Designing an antibody Fv against a Winslowiella DNA-binding transcriptional regulator

The target, a DNA-binding transcriptional regulator from Winslowiella or possibly one domain of it, has the sequence: MKSEDTLDWYPAQLPPVKIILGNAILEICKLGRPINTRTLLEYLQVAQNNQKRRDDKIAMQTAIDVLRDNQRINGRL

The starting antibody Fv is: VH: QVQLQQPGAEVVKPGASVRLSCKASGYTFTRHSINWVKQRPGQGLEWIGNINLRYGNTNHNEKFKSKATLTADTSSSTAYMQLSSLTSDDSAVYYCARGVGRSGALGYWGQGTTLTVSS VL: DVQMTQSPASLSVSVGETVTITCRASENVEGYLAWYQQKQGKSPQLLVYAASTLAAGVPSRFSGSGSGTQYSLKINSLQSEDFGSYYCQHQIKVPSTFGSGTKLEIK

The predicted pose of the binder on its target:
């Protein structure tokens, strides 16, 4: 894997991304679904469609990108 | 190979503006941030700000918010920093740098542009 | 802003000695801390990121450690090419800040 596939945004985005991922896990738990990258991405992609503010859209896309980037590094995509 | 190419020197007069360039190669330019760092002679490193080309936003150290304007041209894979209202305090080496990994640590550095503000 | 207090400001040491440089942050930086080496007249080079991960090509005599607000860079068996200045940097929030630096000189 080439180095340009790895995100380098962390200093500015960590607090909203933490909240988004934490909420996603809790919602998956409420629905009784298994917690894994697939179920997290499915949830976040739906939640992304409901974002209206630019900063919220960026934070949601960042959360999705973090999960996808981790899959590329450690797994199959 | 990731490379960030900067001109070696710029000489400008007080009160003028200058646009410093940072030409990127060896990676997908629009997927990463470009950071700018100032170093006065014999002194330490100061982070000026970055431009996140993936999302199109900028972040500034408040100290430099009115001094530095960060832009990029994606068709030429070049990041720019414009410094305005130049004074002798702006004389320094200016580096561009790209982050690595999820840490955002600066793994790739240009060679720096030495800016001299002189009459 | 997060202030990075780096110590010592300078060291005069001999080849073969072991050196430890410390960096203290004014608030928790959660391991988003990097170490850089800068030789005179050159660009900084990344040594360690994420507190303890060596950058590619960095010799194993370098190691980073720490968590929270306190971090260290250790150089075992110092070589002649290791002399120069060292800086820490946090990446936890805007603005990112560097430590004031440590100048490592030959005794």
């Amino acid at each position: 894997m080439k180095s340009e596939d790895t995100l380098d945004w962390y200093p500015a985005q960590l607090p909203p991304v933490k909240i988004i991922l934490g909420n996603a896990i809790l919602e998956i738990c409420k629905l009784g679904r298994p917690i894994n990258t697939r179920t997290l991405l499915e949830y976040l992609q739906v939640a992304q469609n409901n974002q209206k503010r630019r900063d919220d859209k960026i934070a949601m896309q960042t959360a999705i990108d973090v999960l996808r980037d981790n899959q590329r590094i450690n797994g199959r995509l | 190979q990731v490379q960030l190419q900067q001109p070696g020197a710029e000489v400008v007069k007080p009160g003028a503006s200058v646009r410093l360039s940072c030409k990127a190669s060896g990676y997908t330019f629009t997927r990463h941030s470009i950071n700018w760092v100032k170093q006065r002679p014999g002194q330490g490193l100061e982070w000026i700000g970055n431009i996140n080309l993936r999302y199109g936003n900028t972040n500034h150290n408040e100290k430099f918010k009115s001094k530095a304007t960060l832009t990029a041209d994606t068709s030429s894979s070049t990041a720019y920093m414009q410094l305005s209202s130049l004074t002798s305090d702006d004389s320094a080496v200016y580096y561009c740098a790209r982050g690595v990994g999820r840490s955002g640590a600066l793994g790739y550095w240009g060679q720096g542009t030495t800016l001299t503000v002189s009459s | 802003d997060v202030q990075m207090t780096q110590s010592p400001a300078s060291l005069s040491v001999s080849v073969g000695e072991t050196v430890t440089i410390t960096c203290r942050a004014s608030e928790n930086v959660e391991g988003y801390l990097a170490w850089y080496q800068q030789k005179q007249g050159k660009s900084p080079q990344l040594l360690v990121y994420a507190a303890s991960t060596l950058a590619a090509g960095v010799p194993s005599r370098f190691s980073g450690s720490g968590s929270g607000t306190q971090y260290s860079l250790k150089i075992n068996s110092l070589q002649s090419e290791d002399f120069g200045s060292y800086y820490c940097q946090h990446q936890i929030k805007v603005p990112s800040t560097f430590g004031s630096g440590t100048k490592l000189e030959i005794k």

Numbering is sequential along each chain. H: and L: mark the binder's heavy and light chains, and unprefixed residues belong to the target. The site combines a loop running from Glu4 to Tyr10 with helical surfaces from Pro11 to Lys18 and Arg54 to Asn74. Initially, CDR-H1 and CDR-H3 hydrogen-bond to the loop, CDR-H2 lies against Leu7, Ile58, Gln61, Thr62 and Asp65, and the light chain meets Pro11, Ala12, Leu14 and Lys18.

All structures and binding outcomes here are computed, and none has been measured. Each round makes its replacements in the best design so far, called the reference.

Round 1 introduces H:S33V in CDR-H1, and predicted affinity increases greatly. The backbone hydrogen bond from this position to Asp8 survives, and the new contacts appear elsewhere: H:Asn50 and H:Asn59 settle against Tyr10, while H:Gly101 pairs its backbone with that of Trp9. A branched, nonpolar side chain may seat the target loop better than serine does. This design becomes the reference.

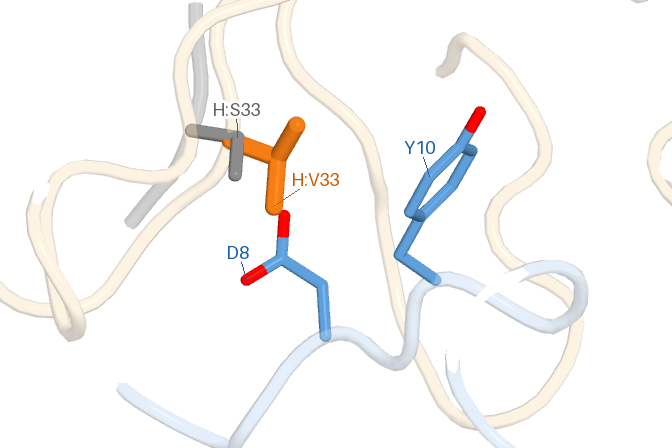
H:S33V beside Asp8 and Tyr10, with the old side chain in gray, the new one in orange and target residues in blue. These views use one predicted model apiece and draw its polar contacts as dashes; the text follows the consensus of the predictions, so the two can differ.

In round 2, H:V33A+H:Y55E makes a much poorer predicted binder and is dropped. The complex can no longer be modelled reliably, so there are no new contacts to interpret. In the reference, H:Tyr55 of CDR-H2 rests on Ile58, Gln61 and Thr62 and hydrogen-bonds to Asp65. Glutamate would swap that ring for a negative charge near an aspartate, but the shortening of H:Val33 could also contribute.

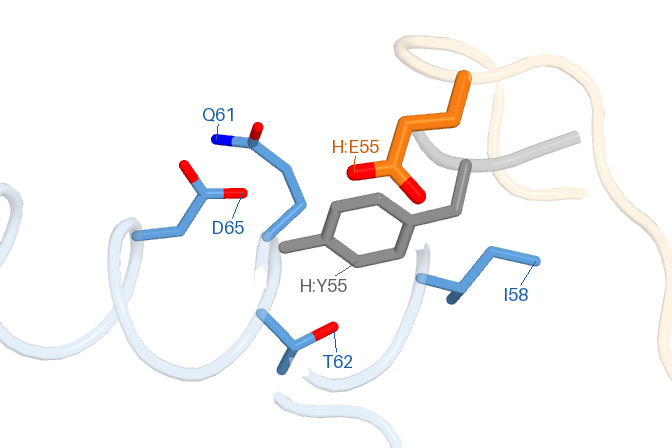
H:Y55E with Ile58, Gln61, Thr62 and Asp65.

Round 3 tries H:T28H+H:N57H, and the modelled interface deteriorates sharply. Position H:28 has no consistent target contact with either side chain. In CDR-H2, H:Asn57 sits against Ile58, whereas histidine only grazes Gln13, Arg54 and Ile58, and H:Arg54 loses its contact with Leu7. The ring may fit poorly here, although the replacements are not tested separately. Neither is kept.

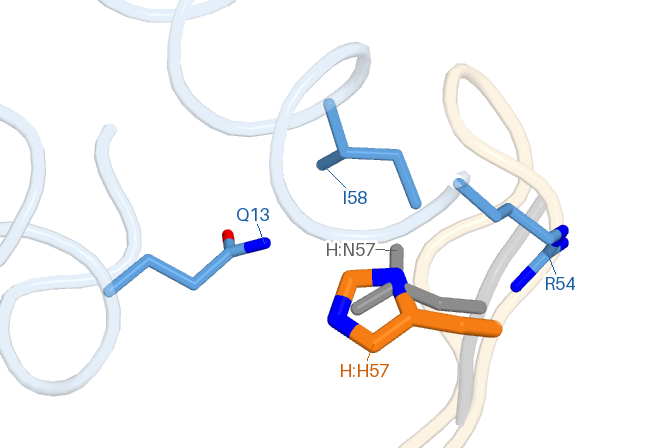
H:N57H with Gln13, Arg54 and Ile58.

H:N59G, in round 4, is expected to hurt. Glycine has no side chain to continue this CDR-H2 position's contact with Tyr10. H:Gly56 also loses a backbone hydrogen bond to Arg54, and L:Gln91 comes off Pro11, although H:His32 gains contact with Asp5. Leaving Tyr10 less covered is the simplest explanation, and the asparagine stays.

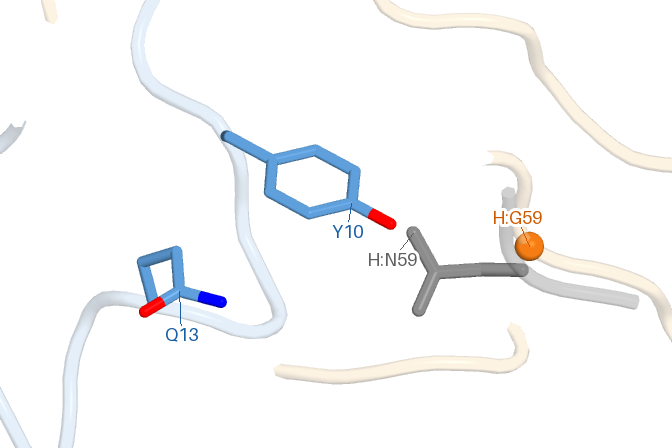
H:N59G with Tyr10 and Gln13.

With H:G104A in round 5, predicted affinity decreases. This CDR-H3 glycine only brushes Trp9 and Pro11, and the added methyl does pack against Pro11, while L:Val94 reaches Tyr10. However, the backbone hydrogen bonds from L:Gln91 to Ala12 and from H:Gly56 to Arg54 disappear, as does the contact of H:Arg54 with Leu7. Even a methyl may shift the target enough to cost more than it gains, and the reference keeps glycine.

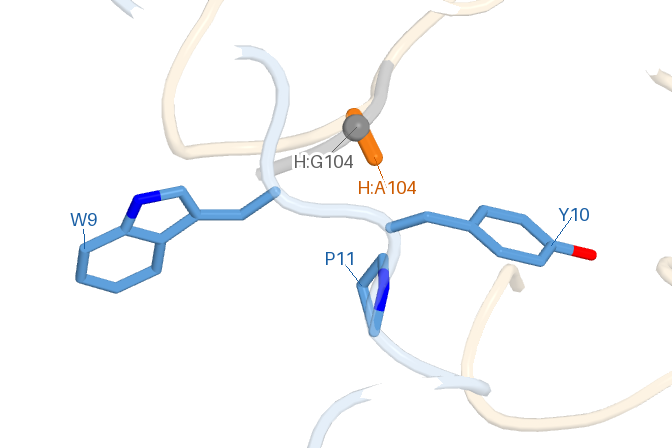
H:G104A with Trp9, Tyr10 and Pro11.

Round 6 makes H:Y55G, which is expected to hurt badly and is discarded. Again no trustworthy binding arrangement emerges, this time from a single replacement. The tyrosine therefore looks like an anchor, its ring covering Ile58, Gln61 and Thr62 and its hydroxyl well suited to bonding with Asp65. Glycine offers neither and may also loosen CDR-H2.

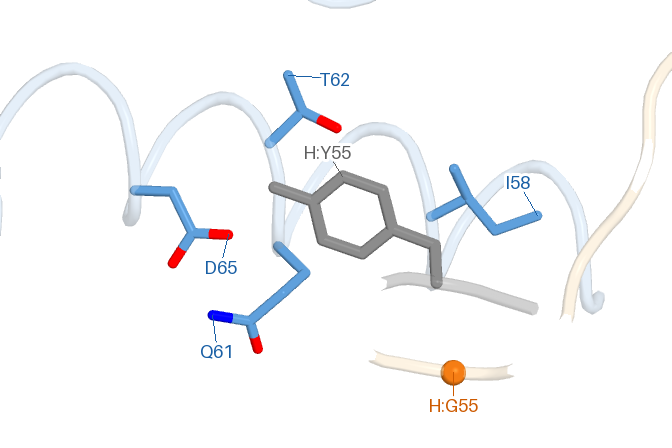
H:Y55G with Ile58, Gln61, Thr62 and Asp65.

The modelled interface improves in round 7 with H:V33I. Isoleucine keeps the backbone hydrogen bond to Asp8 and adds side-chain packing against Asp8 and Tyr10, and L:Val94 also closes on Tyr10. The extra carbon seems to fill space that valine leaves open, extending the trend from serine. H:Ile33 is carried forward in the new reference.

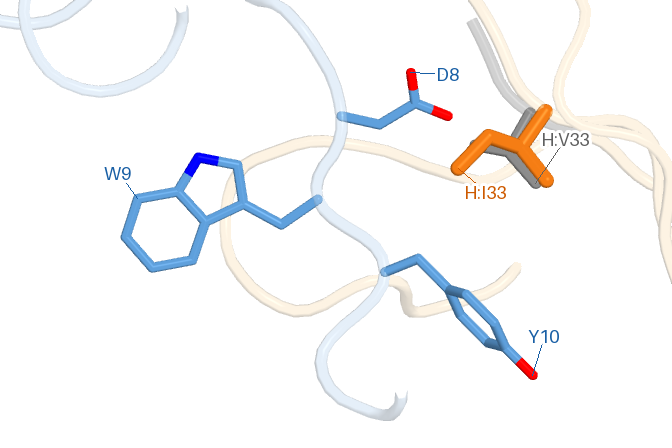
H:V33I with Asp8, Trp9 and Tyr10.

Round 8 changes its neighbour with H:H32N, giving a poorer predicted binder. The histidine lies against Asp8 and hydrogen-bonds both to it and to the backbone of Glu4. Asparagine makes only glancing contact with Asp8, and a new backbone bond between H:Arg31 and Asp8 does not compensate. This acidic stretch appears to need the reach and flat face of the imidazole, which is retained.

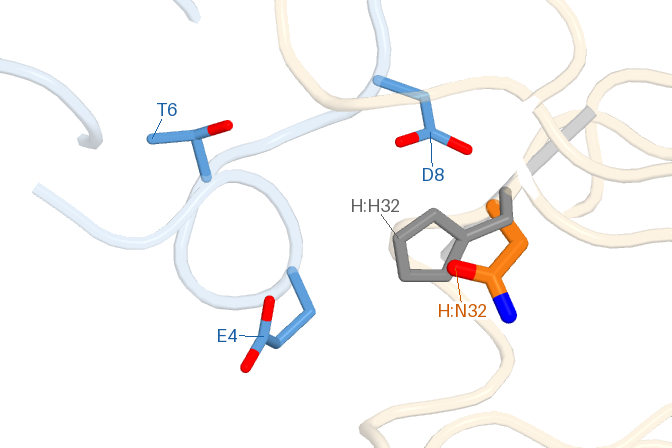
H:H32N with Glu4, Thr6 and Asp8.

Round 9 combines H:G101D+H:S103R in CDR-H3, and predicted affinity falls. The backbone pairing of H:Gly101 with Trp9 gives way to an aspartate skimming Asp8, while arginine, like serine, hardly reaches Pro11. H:Arg31 and H:Arg102 gain backbone bonds to Asp8 and H:Ile33 meets Trp9, but H:His32 and H:Ile33 lose their hydrogen bonds to Asp8, and H:Asn50 leaves Tyr10. Repulsion between the aspartates is plausible, though the arginine may share the blame. The reference is unchanged.

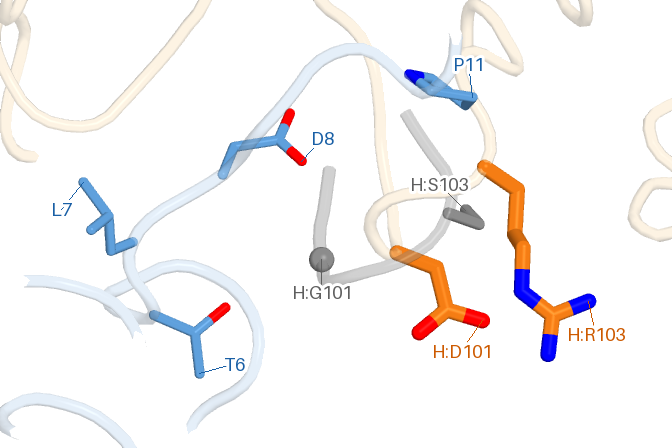
H:G101D+H:S103R with Thr6, Leu7, Asp8 and Pro11.

In round 10, H:S103M is expected to hurt severely and is not adopted. Methionine finds only marginal contact with Trp9 and Pro11. Next door, H:Arg102 loses its hydrogen bond to Asn70, while H:Arg31 gains a backbone bond to Asp8 and H:Ile33 touches Trp9. A long side chain may disturb CDR-H3, but these modest changes do not explain so large a drop.

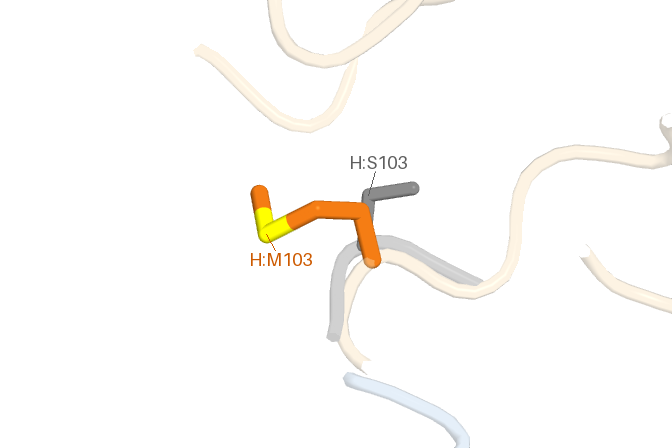
H:S103M, with no target residue close enough to be drawn.

H:G26E+H:Y55S, in round 11, yields a far poorer predicted binder and is set aside. Position H:26 in CDR-H1 stays clear of the target. Serine at H:55 keeps a hydroxyl but loses the tyrosine's hold on Ile58, Gln61, Thr62 and Asp65, presumably because it is too short. H:Arg31 again gains its backbone bond to Asp8. The result agrees with round 6, although H:Glu26 could play a part.

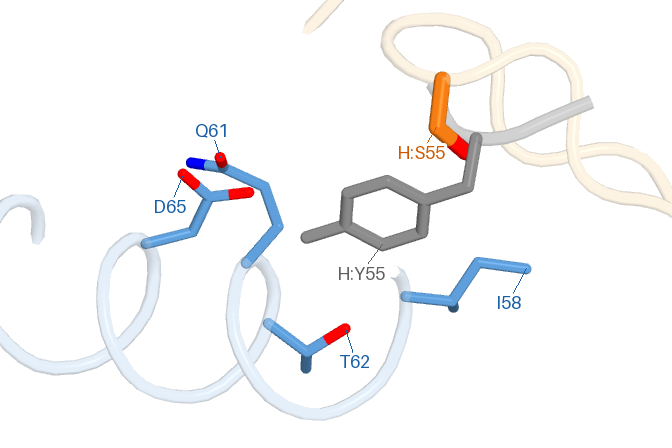
H:Y55S with Ile58, Gln61, Thr62 and Asp65.

Round 12 tests H:G26E+H:R31S, and predicted affinity is essentially unchanged, so the reference stands. H:Glu26 again makes no lasting contact, and serine gives up the packing of H:Arg31 against Leu7. Unless the effects cancel, both replacements are tolerated, which points to the missing tyrosine as the main problem in round 11.

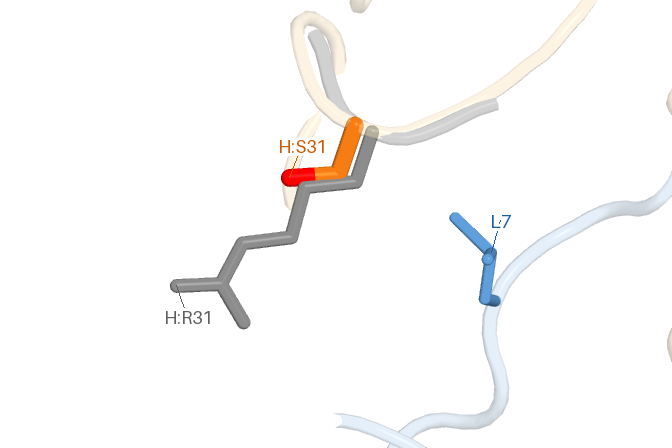
H:R31S with Leu7.

In round 13, L:Y32V in CDR-L1 makes the modelled interface deteriorate. Valine still touches Pro11, as tyrosine does, but L:Gln91 loses its own contact with Pro11 and the salt bridge from L:Glu30 to Lys18 breaks. H:Gly101 gains a backbone bond to Asp8. The broad ring may help position its light-chain neighbours on this helix, and it remains in the reference.

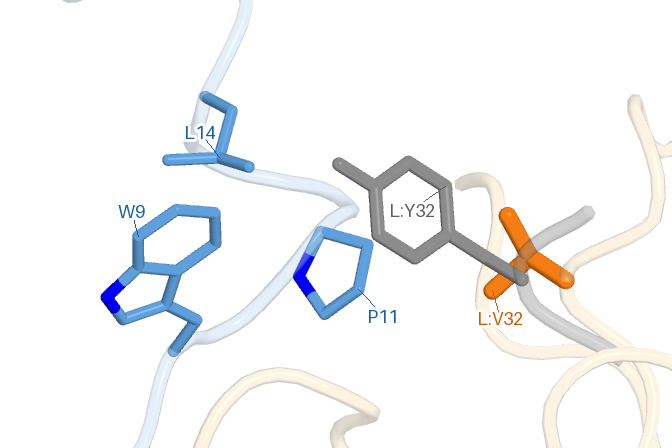
L:Y32V with Trp9, Pro11 and Leu14.

Round 14 brings H:N59Y+H:V100N, and the result is a better predicted binder. H:Tyr59 keeps the contact with Tyr10 and extends to Gln13. H:Asn100 in CDR-H3, like valine, scarcely touches Asp8, but the flanking H:Gly99 and H:Gly101 now form backbone hydrogen bonds to it, as does H:Arg31. Wider aromatic coverage and a better-seated CDR-H3 could both contribute, and the credit cannot be divided. Both replacements enter the reference.

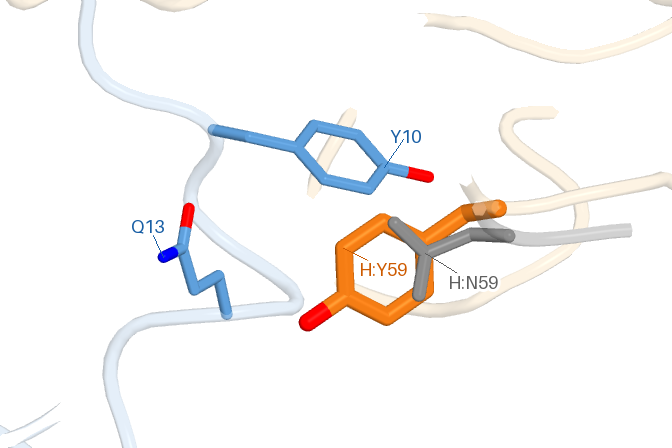
H:N59Y with Tyr10 and Gln13.

L:Y49V, a framework replacement in round 15, leaves predicted affinity about the same and is not carried forward. Neither side chain engages the target consistently. The salt bridge between L:Glu30 and Lys18 is lost without apparent cost, suggesting that its loss alone does not account for round 13.

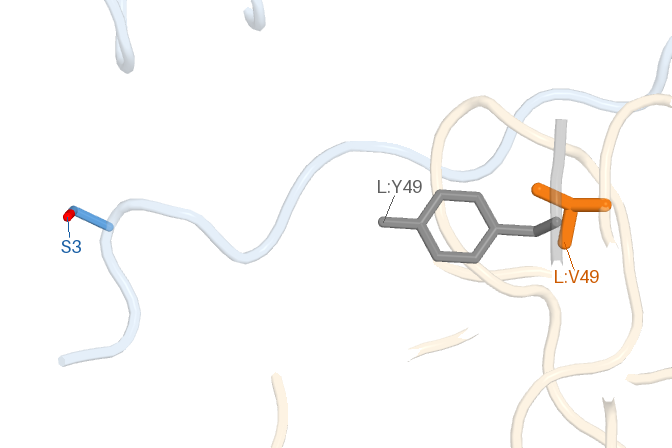
L:Y49V with Ser3.

The best design overall comes from round 14. It carries H:S33I+H:N59Y+H:V100N relative to the start and is a much better predicted binder, with a confidently modelled interface.

Its sequence is: VH: QVQLQQPGAEVVKPGASVRLSCKASGYTFTRHIINWVKQRPGQGLEWIGNINLRYGNTYHNEKFKSKATLTADTSSSTAYMQLSSLTSDDSAVYYCARGNGRSGALGYWGQGTTLTVSS VL: DVQMTQSPASLSVSVGETVTITCRASENVEGYLAWYQQKQGKSPQLLVYAASTLAAGVPSRFSGSGSGTQYSLKINSLQSEDFGSYYCQHQIKVPSTFGSGTKLEIK

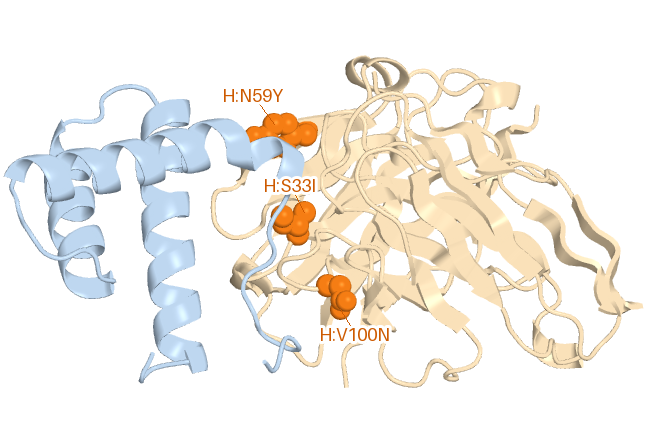
The final complex, with the target in pale blue, the binder in pale orange and side chains that differ from the start as orange spheres.

For this target, the predictions favor a binder that grips the loop around Asp8 and Tyr10 while anchoring on the helix from Ile58 to Asp65. That anchor is tyrosine at H:55, which supplies both a broad ring and a hydrogen bond. At the loop, the preferred residues are a branched hydrophobic one at H:33, with isoleucine the best tried, and histidine at H:32 to bond with the acidic stretch. Tyr10 is best kept covered from H:59, where tyrosine does well in combination with H:Asn100. On the light chain, tyrosine is preferred to valine at L:32, beside Pro11.

The predictions also favor keeping CDR-H3 compact around H:Arg102, with glycines that bring its backbone up to Asp8 and Trp9, serine at H:103 and glycine at H:104. They argue against shrinking H:55, stripping the side chain from H:59 or adding bulk at H:103 or H:104. Acidic residues facing Asp8 or Asp65, and histidine at H:57, also look unfavorable, though they appear only in paired replacements. Positions H:26, H:31 and L:49 seem more permissive, with no predicted gain from the changes tried.